Designing an antibody Fv against the toxin RelE

Target, the addiction module toxin RelE: MHRLLFTTQAKKDYEALHGKLKAQVDKGLERICKNPHVGKPLGGELKGSRSERVSSFRIIYRIYEKTVEVLVLVIEHRKSVYGGH

Starting Fv, numbered sequentially along each chain: VH: DVQLQESGPSLVKPSQTLSLTCSVTGDSITSNYWSWIRKFPGNRLEYMGYVDYDGDTYYNPSLKSRISITRDTSKNQYYLDLNSVTTEDTATYYCANTNGDYWGQGTLVTVSA VL: DIVLTQSPATLSVTPGNSVSLSCRASQSVNDLLHWYQQKSHESPRLLIKAVEFRNSGIPSRFSGSGSGTDFTLSINSVETEDFGMYFCQQSGSLQDTFGGGTKLEIK

Predicted structure:
């Protein structure tokens, strides 16, 4: 069981969620807390981070294993390009 | 507990390749991002790059033509190769996980003729 | 690269007094600003992660604050074991960078 920490941006993202989408994100956060390795590892500017898909959104986070904590960086809509969705 | 230990030569001649090993115990190297960081005389720290759980790498642009980071998952080790060294590469070299939870003790490498 | 400017370069303090160490970023680091302590002949030790979250085993006299590009490490009632180097580090961009450090020394 990992404790959740939120960056300022992630807190803002989370507070903007309502209804069914919020419930789905809450379930995603629960999966991450239970097993933080469920998300897909990321590279580049997001190195050290993982992504967990939730509907059309993703939760980007980092694991601090020594303290049993997960730092949520953003909760954002997955970007898509017309014709490439 | 996770432990990291650097090993390799303490003296390298200019123009040669500096090669270091980080041995990881207590966790699999496929479950984390693993970095190399160096500290120059005068206390300046420089992030050199990382290898991820899939073996993909990122390198500091200032080192990109000279640096290689690789791993051997069967030995639970990852490596730094820095080509064409000069005396300006004299530093203490650290292995660490990318989020900074775990650090090796560091190894001083001197580049001198 | 994001430049982290730490000030002062050296901070002399009598044990028991409180100090603040500054780290200023050349652009936003999205709260991915961390503080490390490094004593002589030791590896860096992560003190504070993501601006404000104390790492495991770090005494409560250490605290972090700030937002945007301006960040502070505060040490209330400095103890003799606290003397050494302090570095800020950002991991909010492709290339991680470190500040130049602040040396905390006995007055």
């Amino acid at each position: 069981m990992h404790r959740l920490l939120f960056t300022t941006q992630a807190k803002k993202d989370y507070e903007a969620l309502h209804g069914k989408l919020k419930a789905q994100v809450d379930k995603g956060l629960e999966r991450i807390c239970k097993n933080p390795h469920v998300g897909k590892p990321l590279g580049g500017e997001l190195k050290g981070s993982r992504s967990e898909r939730v509907s059309s959104f993703r939760i980007i986070y980092r694991i601090y294993e020594k303290t049993v904590e997960v730092l949520v960086l953003v909760i954002e809509h997955r970007k898509s390009v017309y014709g490439g969705h | 507990d996770v432990q990291l230990q650097e090993s390799g030569p303490s003296l390298v001649k200019p123009s040669q390749t500096l090669s270091l090993t980080c041995s990881v115990t207590g966790d699999s190297i496929t479950s984390n991002y693993w970095s190399w960081i160096r500290k120059f005389p005068g206390n300046r720290l420089e992030y050199m790059g990382y290898v991820d759980y899939d073996g993909d790498t990122y390198y500091n642009p200032s080192l990109k033509s000279r640096i290689s980071i690789t791993r051997d998952t069967s030995k639970n080790q990852y490596y730094l190769d820095l080509n064409s060294v000069t005396t300006e590469d004299t530093a203490t070299y650290y292995c660490a996980n990318t989020n900074g939870d775990y650090w090796g003790q560091g190894t001083l490498v001197t580049v001198s003729a | 690269d994001i430049v982290l400017t730490q000030s002062p370069a050296t901070l002399s303090v009598t044990p028991g007094n409180s100090v603040s160490l500054s780290c200023r970023a050349s652009q936003s680091v999205n709260d991915l600003l961390h503080w490390y302590q490094q004593k002589s002949h030791e590896s860096p030790r992560l003190l504070i992660k993501a601006v404000e979250f104390r790492n495991s085993g770090i005494p409560s006299r250490f605290s972090g604050s700030g937002s945007g590009t301006d960040f502070t490490l505060s040490i209330n009632s400095v103890e003799t074991e606290d003397f050494g180097m302090y570095f800020c580090q950002q991991s909010g961009s492709l290339q991680d960078t470190f500040g130049g450090g602040t040396k905390l020394e006995i007055k």

All structures and effects described here are computed predictions, and none has been confirmed by experiment.

1. Q: VL A50, in CDR-L2, rests against L71 on a target strand. What does A50M do to the starting design, which serves as the baseline? A: Predicted affinity falls, so the baseline stands. The mutant cannot be placed on the target with confidence. Methionine probably needs more room than this spot offers.

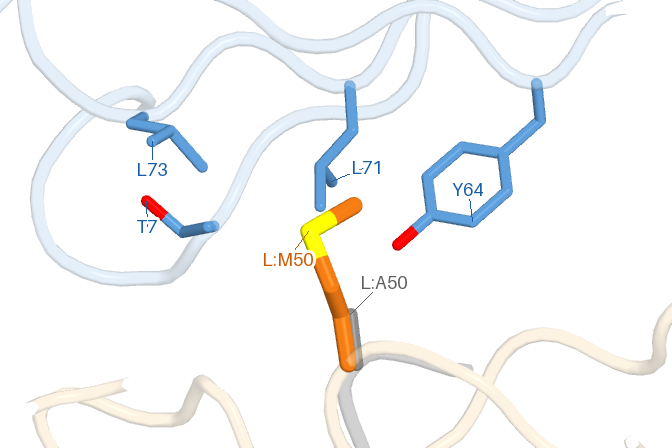
VL A50M is overlaid on the baseline pose near target T7, Y64, L71 and L73, with the old side chain gray, the new one orange and target residues blue. Each close-up shows one of several predicted models, with close polar atoms joined by dashes; only those that persist from model to model count as bonds in the text.

2. Q: VH S31, in CDR-H1, only grazes target H37, R50 and E65. How does S31E fare? A: Predicted affinity is about the same, and the edit is not kept. The glutamate brushes H37 and R50 without forming a salt bridge. Elsewhere, VH D27 no longer sits near the like-charged target E65, while VH Y33 loses contact with target P41. The position seems too peripheral to matter much.

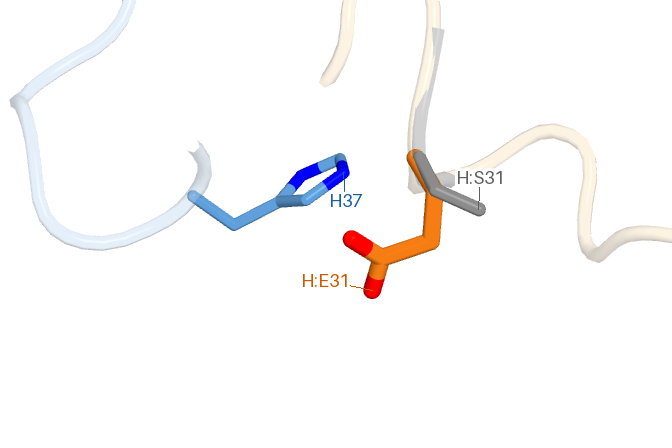
VH S31E is shown beside target H37.

3. Q: VL F53, in CDR-L2, lies against the target's strand residues L5 and L71. What follows from F53E? A: The edit is predicted to diminish binding sharply and is dropped. No reliable pose emerges. Two leucines make a hydrophobic surface that suits a phenyl ring, and burying a carboxylate there is likely to be costly.

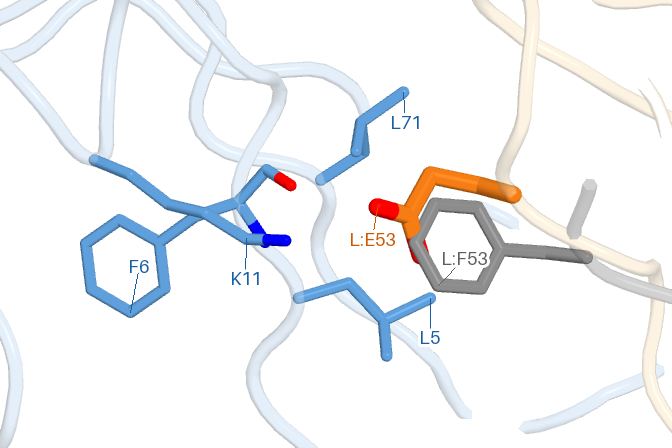
VL F53E is shown with target L5, F6, K11 and L71.

4. Q: VH Y102, in CDR-H3, leans on target K66. What happens when Y102F removes its hydroxyl? A: Predicted affinity is essentially unchanged, as is the baseline. Phenylalanine still meets K66 and also touches target E65, suggesting that the ring can make this contact without the hydroxyl.

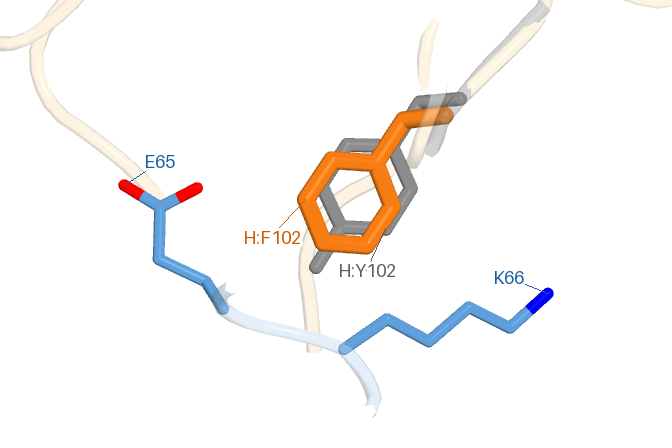
VH Y102F is shown next to target E65 and K66.

5. Q: VL D31, in CDR-L1, touches target T7 and hydrogen bonds to the side chain and backbone of target T8. What is the effect of D31E? A: Predicted affinity rises, and this mutant becomes the baseline. Glutamate keeps those interactions, fits against T8 and adds a hydrogen bond to the backbone of target Q9. The extra methylene probably brings the carboxylate within better reach of the backbone NH groups at the start of this helix.

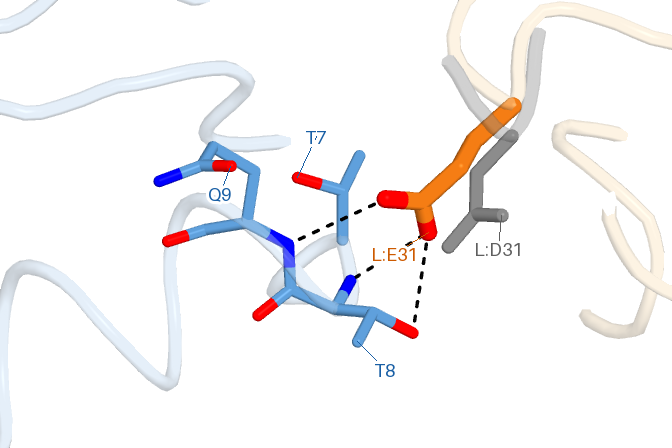
VL D31E is shown with target T7, T8 and Q9.

6. Q: VH Y33, in CDR-H1, covers the target loop around K47 and G48 and hydrogen bonds to its backbone. VL N55, in CDR-L2, skims target T67 and E69. How do VH Y33N and VL N55V fare together? A: Predicted affinity is lower, and neither is kept. VH N33 hardly reaches G48, and VL V55 remains marginal. VH Y53 shifts from target P41 and R50 to H37, and new contacts form with target K47 and K66. Losing the tyrosine is the likelier cause, though the edits are not separated.

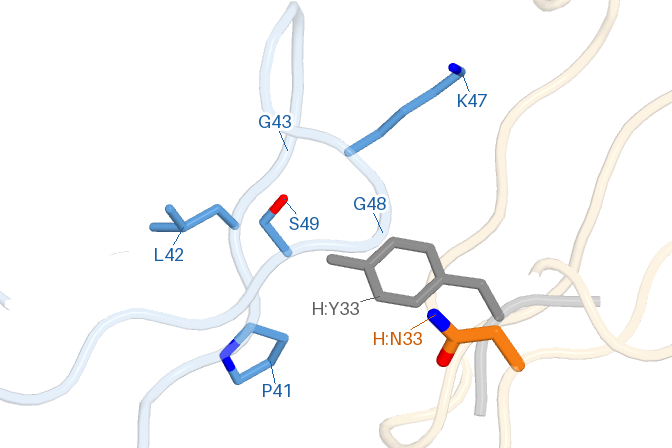
VH Y33N is shown with target P41, L42, G43, K47, G48 and S49.

7. Q: VH N32, in CDR-H1, is at the fringe of target E65. VH N99, in CDR-H3, hydrogen bonds to the backbone of target G48 and I63 and contacts Y64. What do N32D and N99Y do? A: Predicted affinity falls steeply, and the baseline holds. The complex has no dependable pose. Aspartate may repel E65, and tyrosine may be too bulky to replace the asparagine's backbone bonds, so either could be responsible.

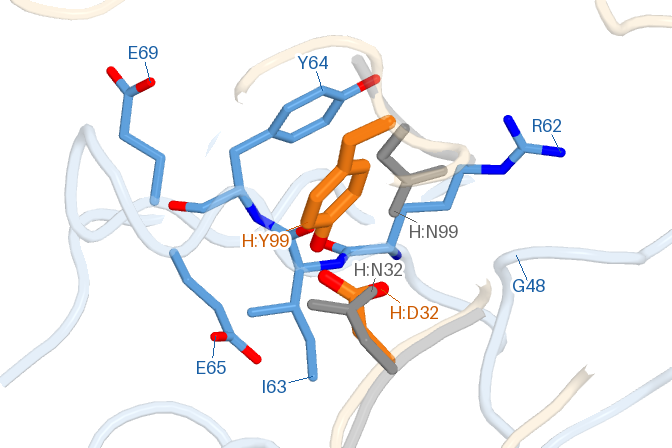
VH N99Y and N32D are overlaid on the baseline pose near target G48, R62, I63, Y64, E65 and E69.

8. Q: VL D96, in CDR-L3, forms a salt bridge with target K47. What does the neutral replacement D96Q do? A: Predicted affinity stays about level, and the edit is set aside. Glutamine finds no lasting partner, and VL S93 and L94 lose their contacts with target K47 and G44. These interactions appear dispensable, although the contacts do not explain why.

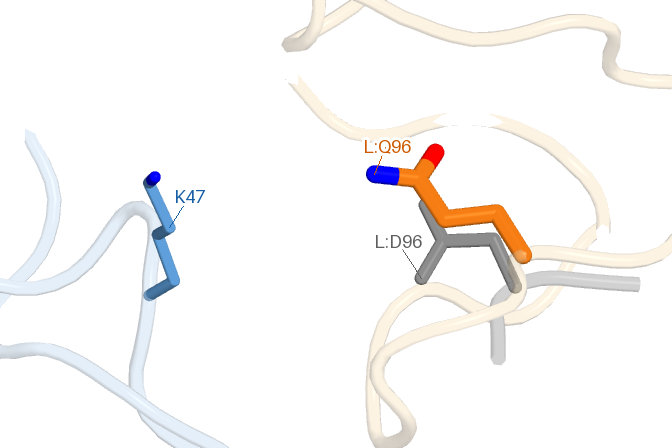
VL D96Q is shown near target K47.

9. Q: VH Y50, in CDR-H2, lies along target K47. What comes of Y50F? A: The edit is predicted to diminish binding greatly and is discarded. The mutant's placement is uncertain. In the starting design this tyrosine hydrogen bonds to the backbone of target G44, so a polar group may help here. That bond is not evident in the current baseline, however, leaving the size of the loss unexplained.

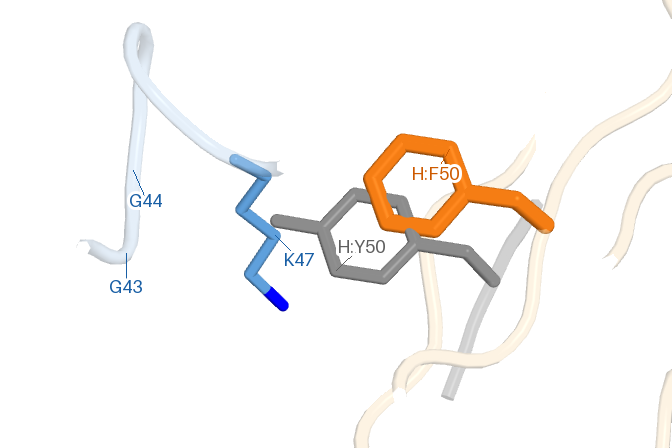
VH Y50F is shown with target G43, G44 and K47.

10. Q: VH T98, in CDR-H3, has no persistent contact with the target. How does T98V change things? A: It is predicted to boost binding and joins VL D31E in the baseline. Valine settles against target K47, and VH D101 gains a hydrogen bond to the backbone of target K66. Swapping a hydroxyl for a methyl preserves the shape and probably gives the lysine's hydrocarbon stem a better neighbor.

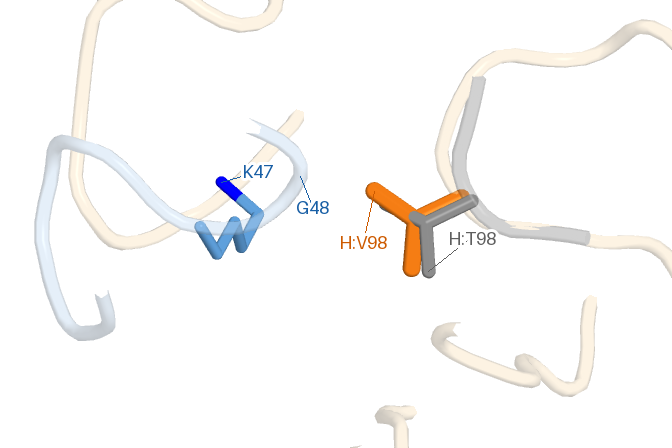
VH T98V is shown with target K47 and G48.

11. Q: VH N99 now contacts target G48, R62 and Y64, hydrogen bonding to R62 and to the backbone of G48 and I63. VL E52, in CDR-L2, grazes target T8. What do VH N99L and VL E52Q do together? A: Predicted affinity is lower, so both are left out. Leucine keeps the close contacts but none of the hydrogen bonds, and VL Q52 stays peripheral. VH D101 loses its hold on target Y64 and the E65 and K66 backbone, though VL K49 gains a bond to target T67. The missing asparagine amide is the likely cause.

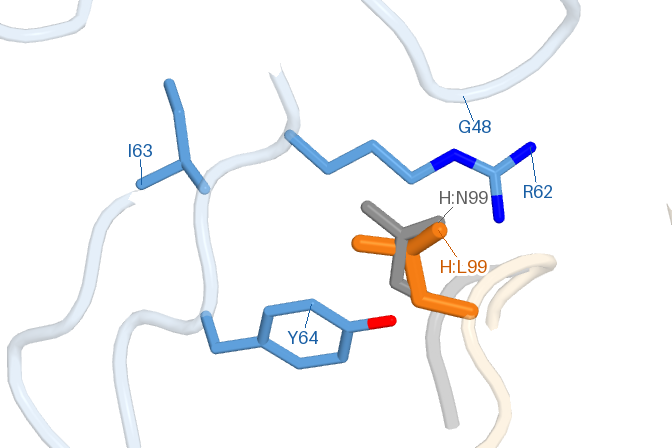
VH N99L is shown with target G48, R62, I63 and Y64.

12. Q: VH D101, in CDR-H3, sits against target Y64 and K66 and hydrogen bonds to the E65 and K66 backbone. VL S91, in CDR-L3, bonds to target R62 through both side chain and backbone. What follows from VH D101A with VL S91D? A: Predicted affinity is far lower, and the baseline is retained. Alanine scarcely reaches K66, while the new aspartate forms a salt bridge with R62. VH V98 loses target K47 as VH Y47 picks it up, and VL L46 loses target Y64. Removing the backbone bonds plausibly hurts, but the blame cannot be divided.

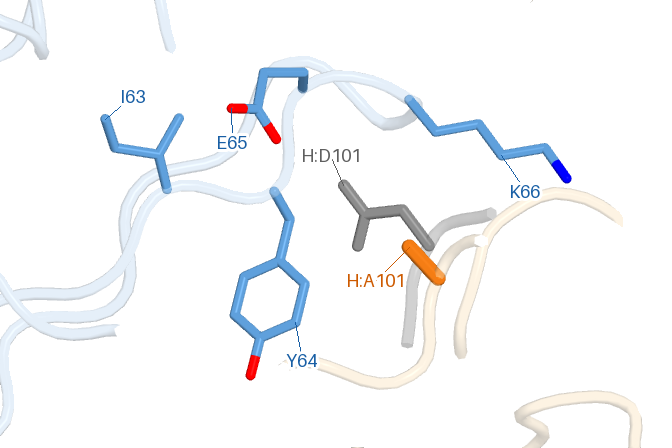
VH D101A is shown with target I63, Y64, E65 and K66.

13. Q: VH Y33 hydrogen bonds to the backbone of target L42 and covers K47 and G48, while VH Y50 also flanks K47. How do Y33F and Y50W fare? A: Predicted affinity falls, and neither is adopted. Both new rings touch K47, but the L42 bond and G48 contact vanish, as does the contact between VH V98 and K47. Aromatic bulk alone seems insufficient. The pose survives here, unlike with Y50F, so a hydroxyl at VH 50 is not strictly needed to hold it.

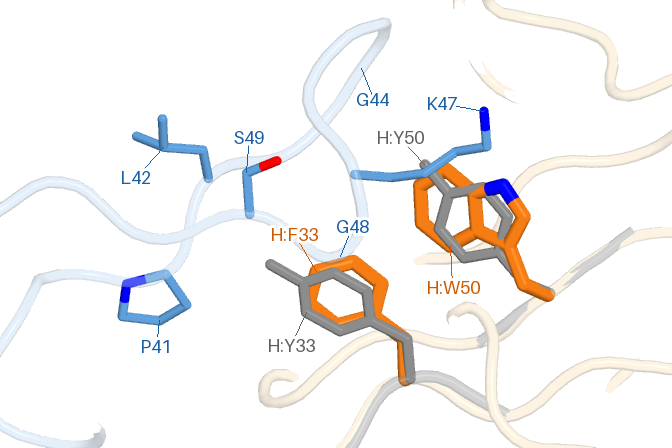
VH Y33F and Y50W are shown with target P41, L42, G44, K47, G48 and S49.

14. Q: VH Y102 rests on target K66 and hydrogen bonds to its backbone. VL L32, in CDR-L1, nestles against target R62 and L73. What is the result of VH Y102A with VL L32I? A: The pair is predicted to diminish binding severely and is not carried forward. No convincing arrangement is found. Alanine removes the ring that the tolerated Y102F preserved, and isoleucine branches closer to the backbone than leucine. Either change could spoil the fit.

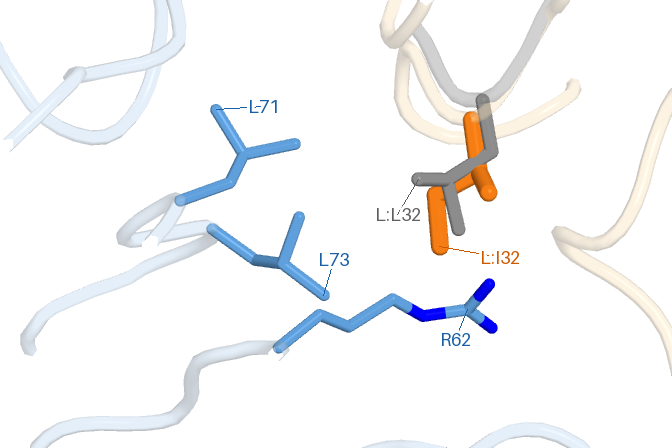
VL L32I is shown with target R62, L71 and L73.

15. Q: VH Y53, in CDR-H2, contacts target P41, and VL E52 lightly brushes target T8. What do VH Y53L and VL E52Q do together? A: Predicted affinity is higher, and both enter the baseline. Leucine keeps the P41 contact, glutamine remains at the edge of T8, and VH N32 gains a hydrogen bond to target E65. A smaller hydrophobic group may suit the proline, but neither edit is tested alone, so neither can take the credit.

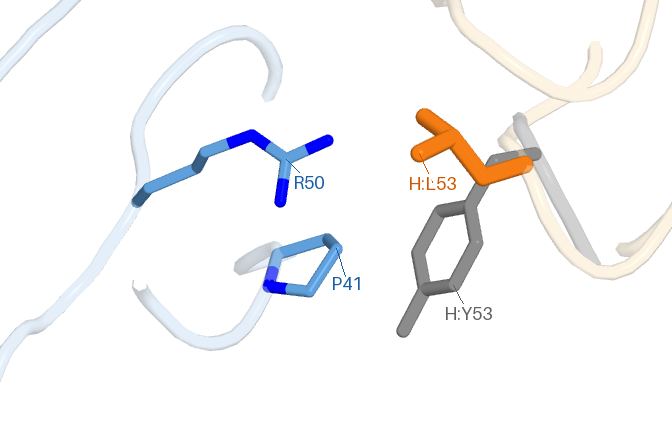
VH Y53L is shown with target P41 and R50.

16. Q: VL N55 skims target T67, and VL S91 hydrogen bonds to target R62. How do N55D and S91D fare? A: Predicted affinity falls, leaving the baseline in place. VL D91 again forms a salt bridge with R62, but VL D55 lies near the like-charged target E69. The bonds from VH N32 to target E65 and from VL S93 to target K47 disappear, along with the contact between VH N99 and R62. Repulsion may contribute, though S91D appears in both this mutant and mutant 12 and could itself be unfavorable.

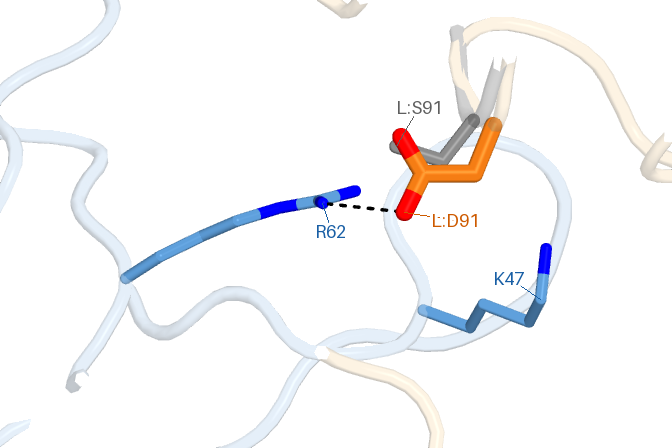
VL S91D is shown with target K47 and R62.

The best design is mutant 15, carrying VH Y53L, VH T98V, VL D31E and VL E52Q. Its predicted affinity is far higher than the starting design's, and its modelled interface is moderately confident.

Final sequence: VH: DVQLQESGPSLVKPSQTLSLTCSVTGDSITSNYWSWIRKFPGNRLEYMGYVDLDGDTYYNPSLKSRISITRDTSKNQYYLDLNSVTTEDTATYYCANVNGDYWGQGTLVTVSA VL: DIVLTQSPATLSVTPGNSVSLSCRASQSVNELLHWYQQKSHESPRLLIKAVQFRNSGIPSRFSGSGSGTDFTLSINSVETEDFGMYFCQQSGSLQDTFGGGTKLEIK

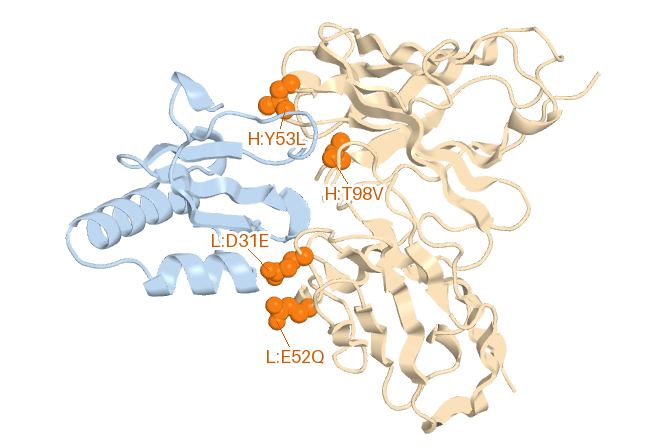
The final complex is shown with the target pale blue, the binder pale orange and the side chains that differ from the start as orange spheres.

What does RelE want from a binder? Along the target loop from P41 to S49, the predictions favor tyrosines at VH 33 and 50 and valine at VH 98 surrounding K47, with leucine acceptable at VH 53 against P41. They also favor polar side chains that reach the target's backbone: glutamate at VL 31 for T8 and Q9 and, judging from paired edits, asparagine at VH 99 for G48 and I63 and aspartate at VH 101 for E65 and K66. The target's strand surface at L5, L71 and L73 appears to suit phenylalanine at VL 53, a small residue at VL 50 and probably leucine at VL 32, while target K66 accepts either tyrosine or phenylalanine at VH 102.

The predictions argue against charge or extra bulk on that leucine surface, against stripping the hydroxyl from VH Y50 and, less certainly, against new acids near target E65 and E69. Salt bridges are a poor guide here: removing the one to target K47 leaves predicted affinity about the same, and both mutants that add one to target R62 have lower predicted affinity.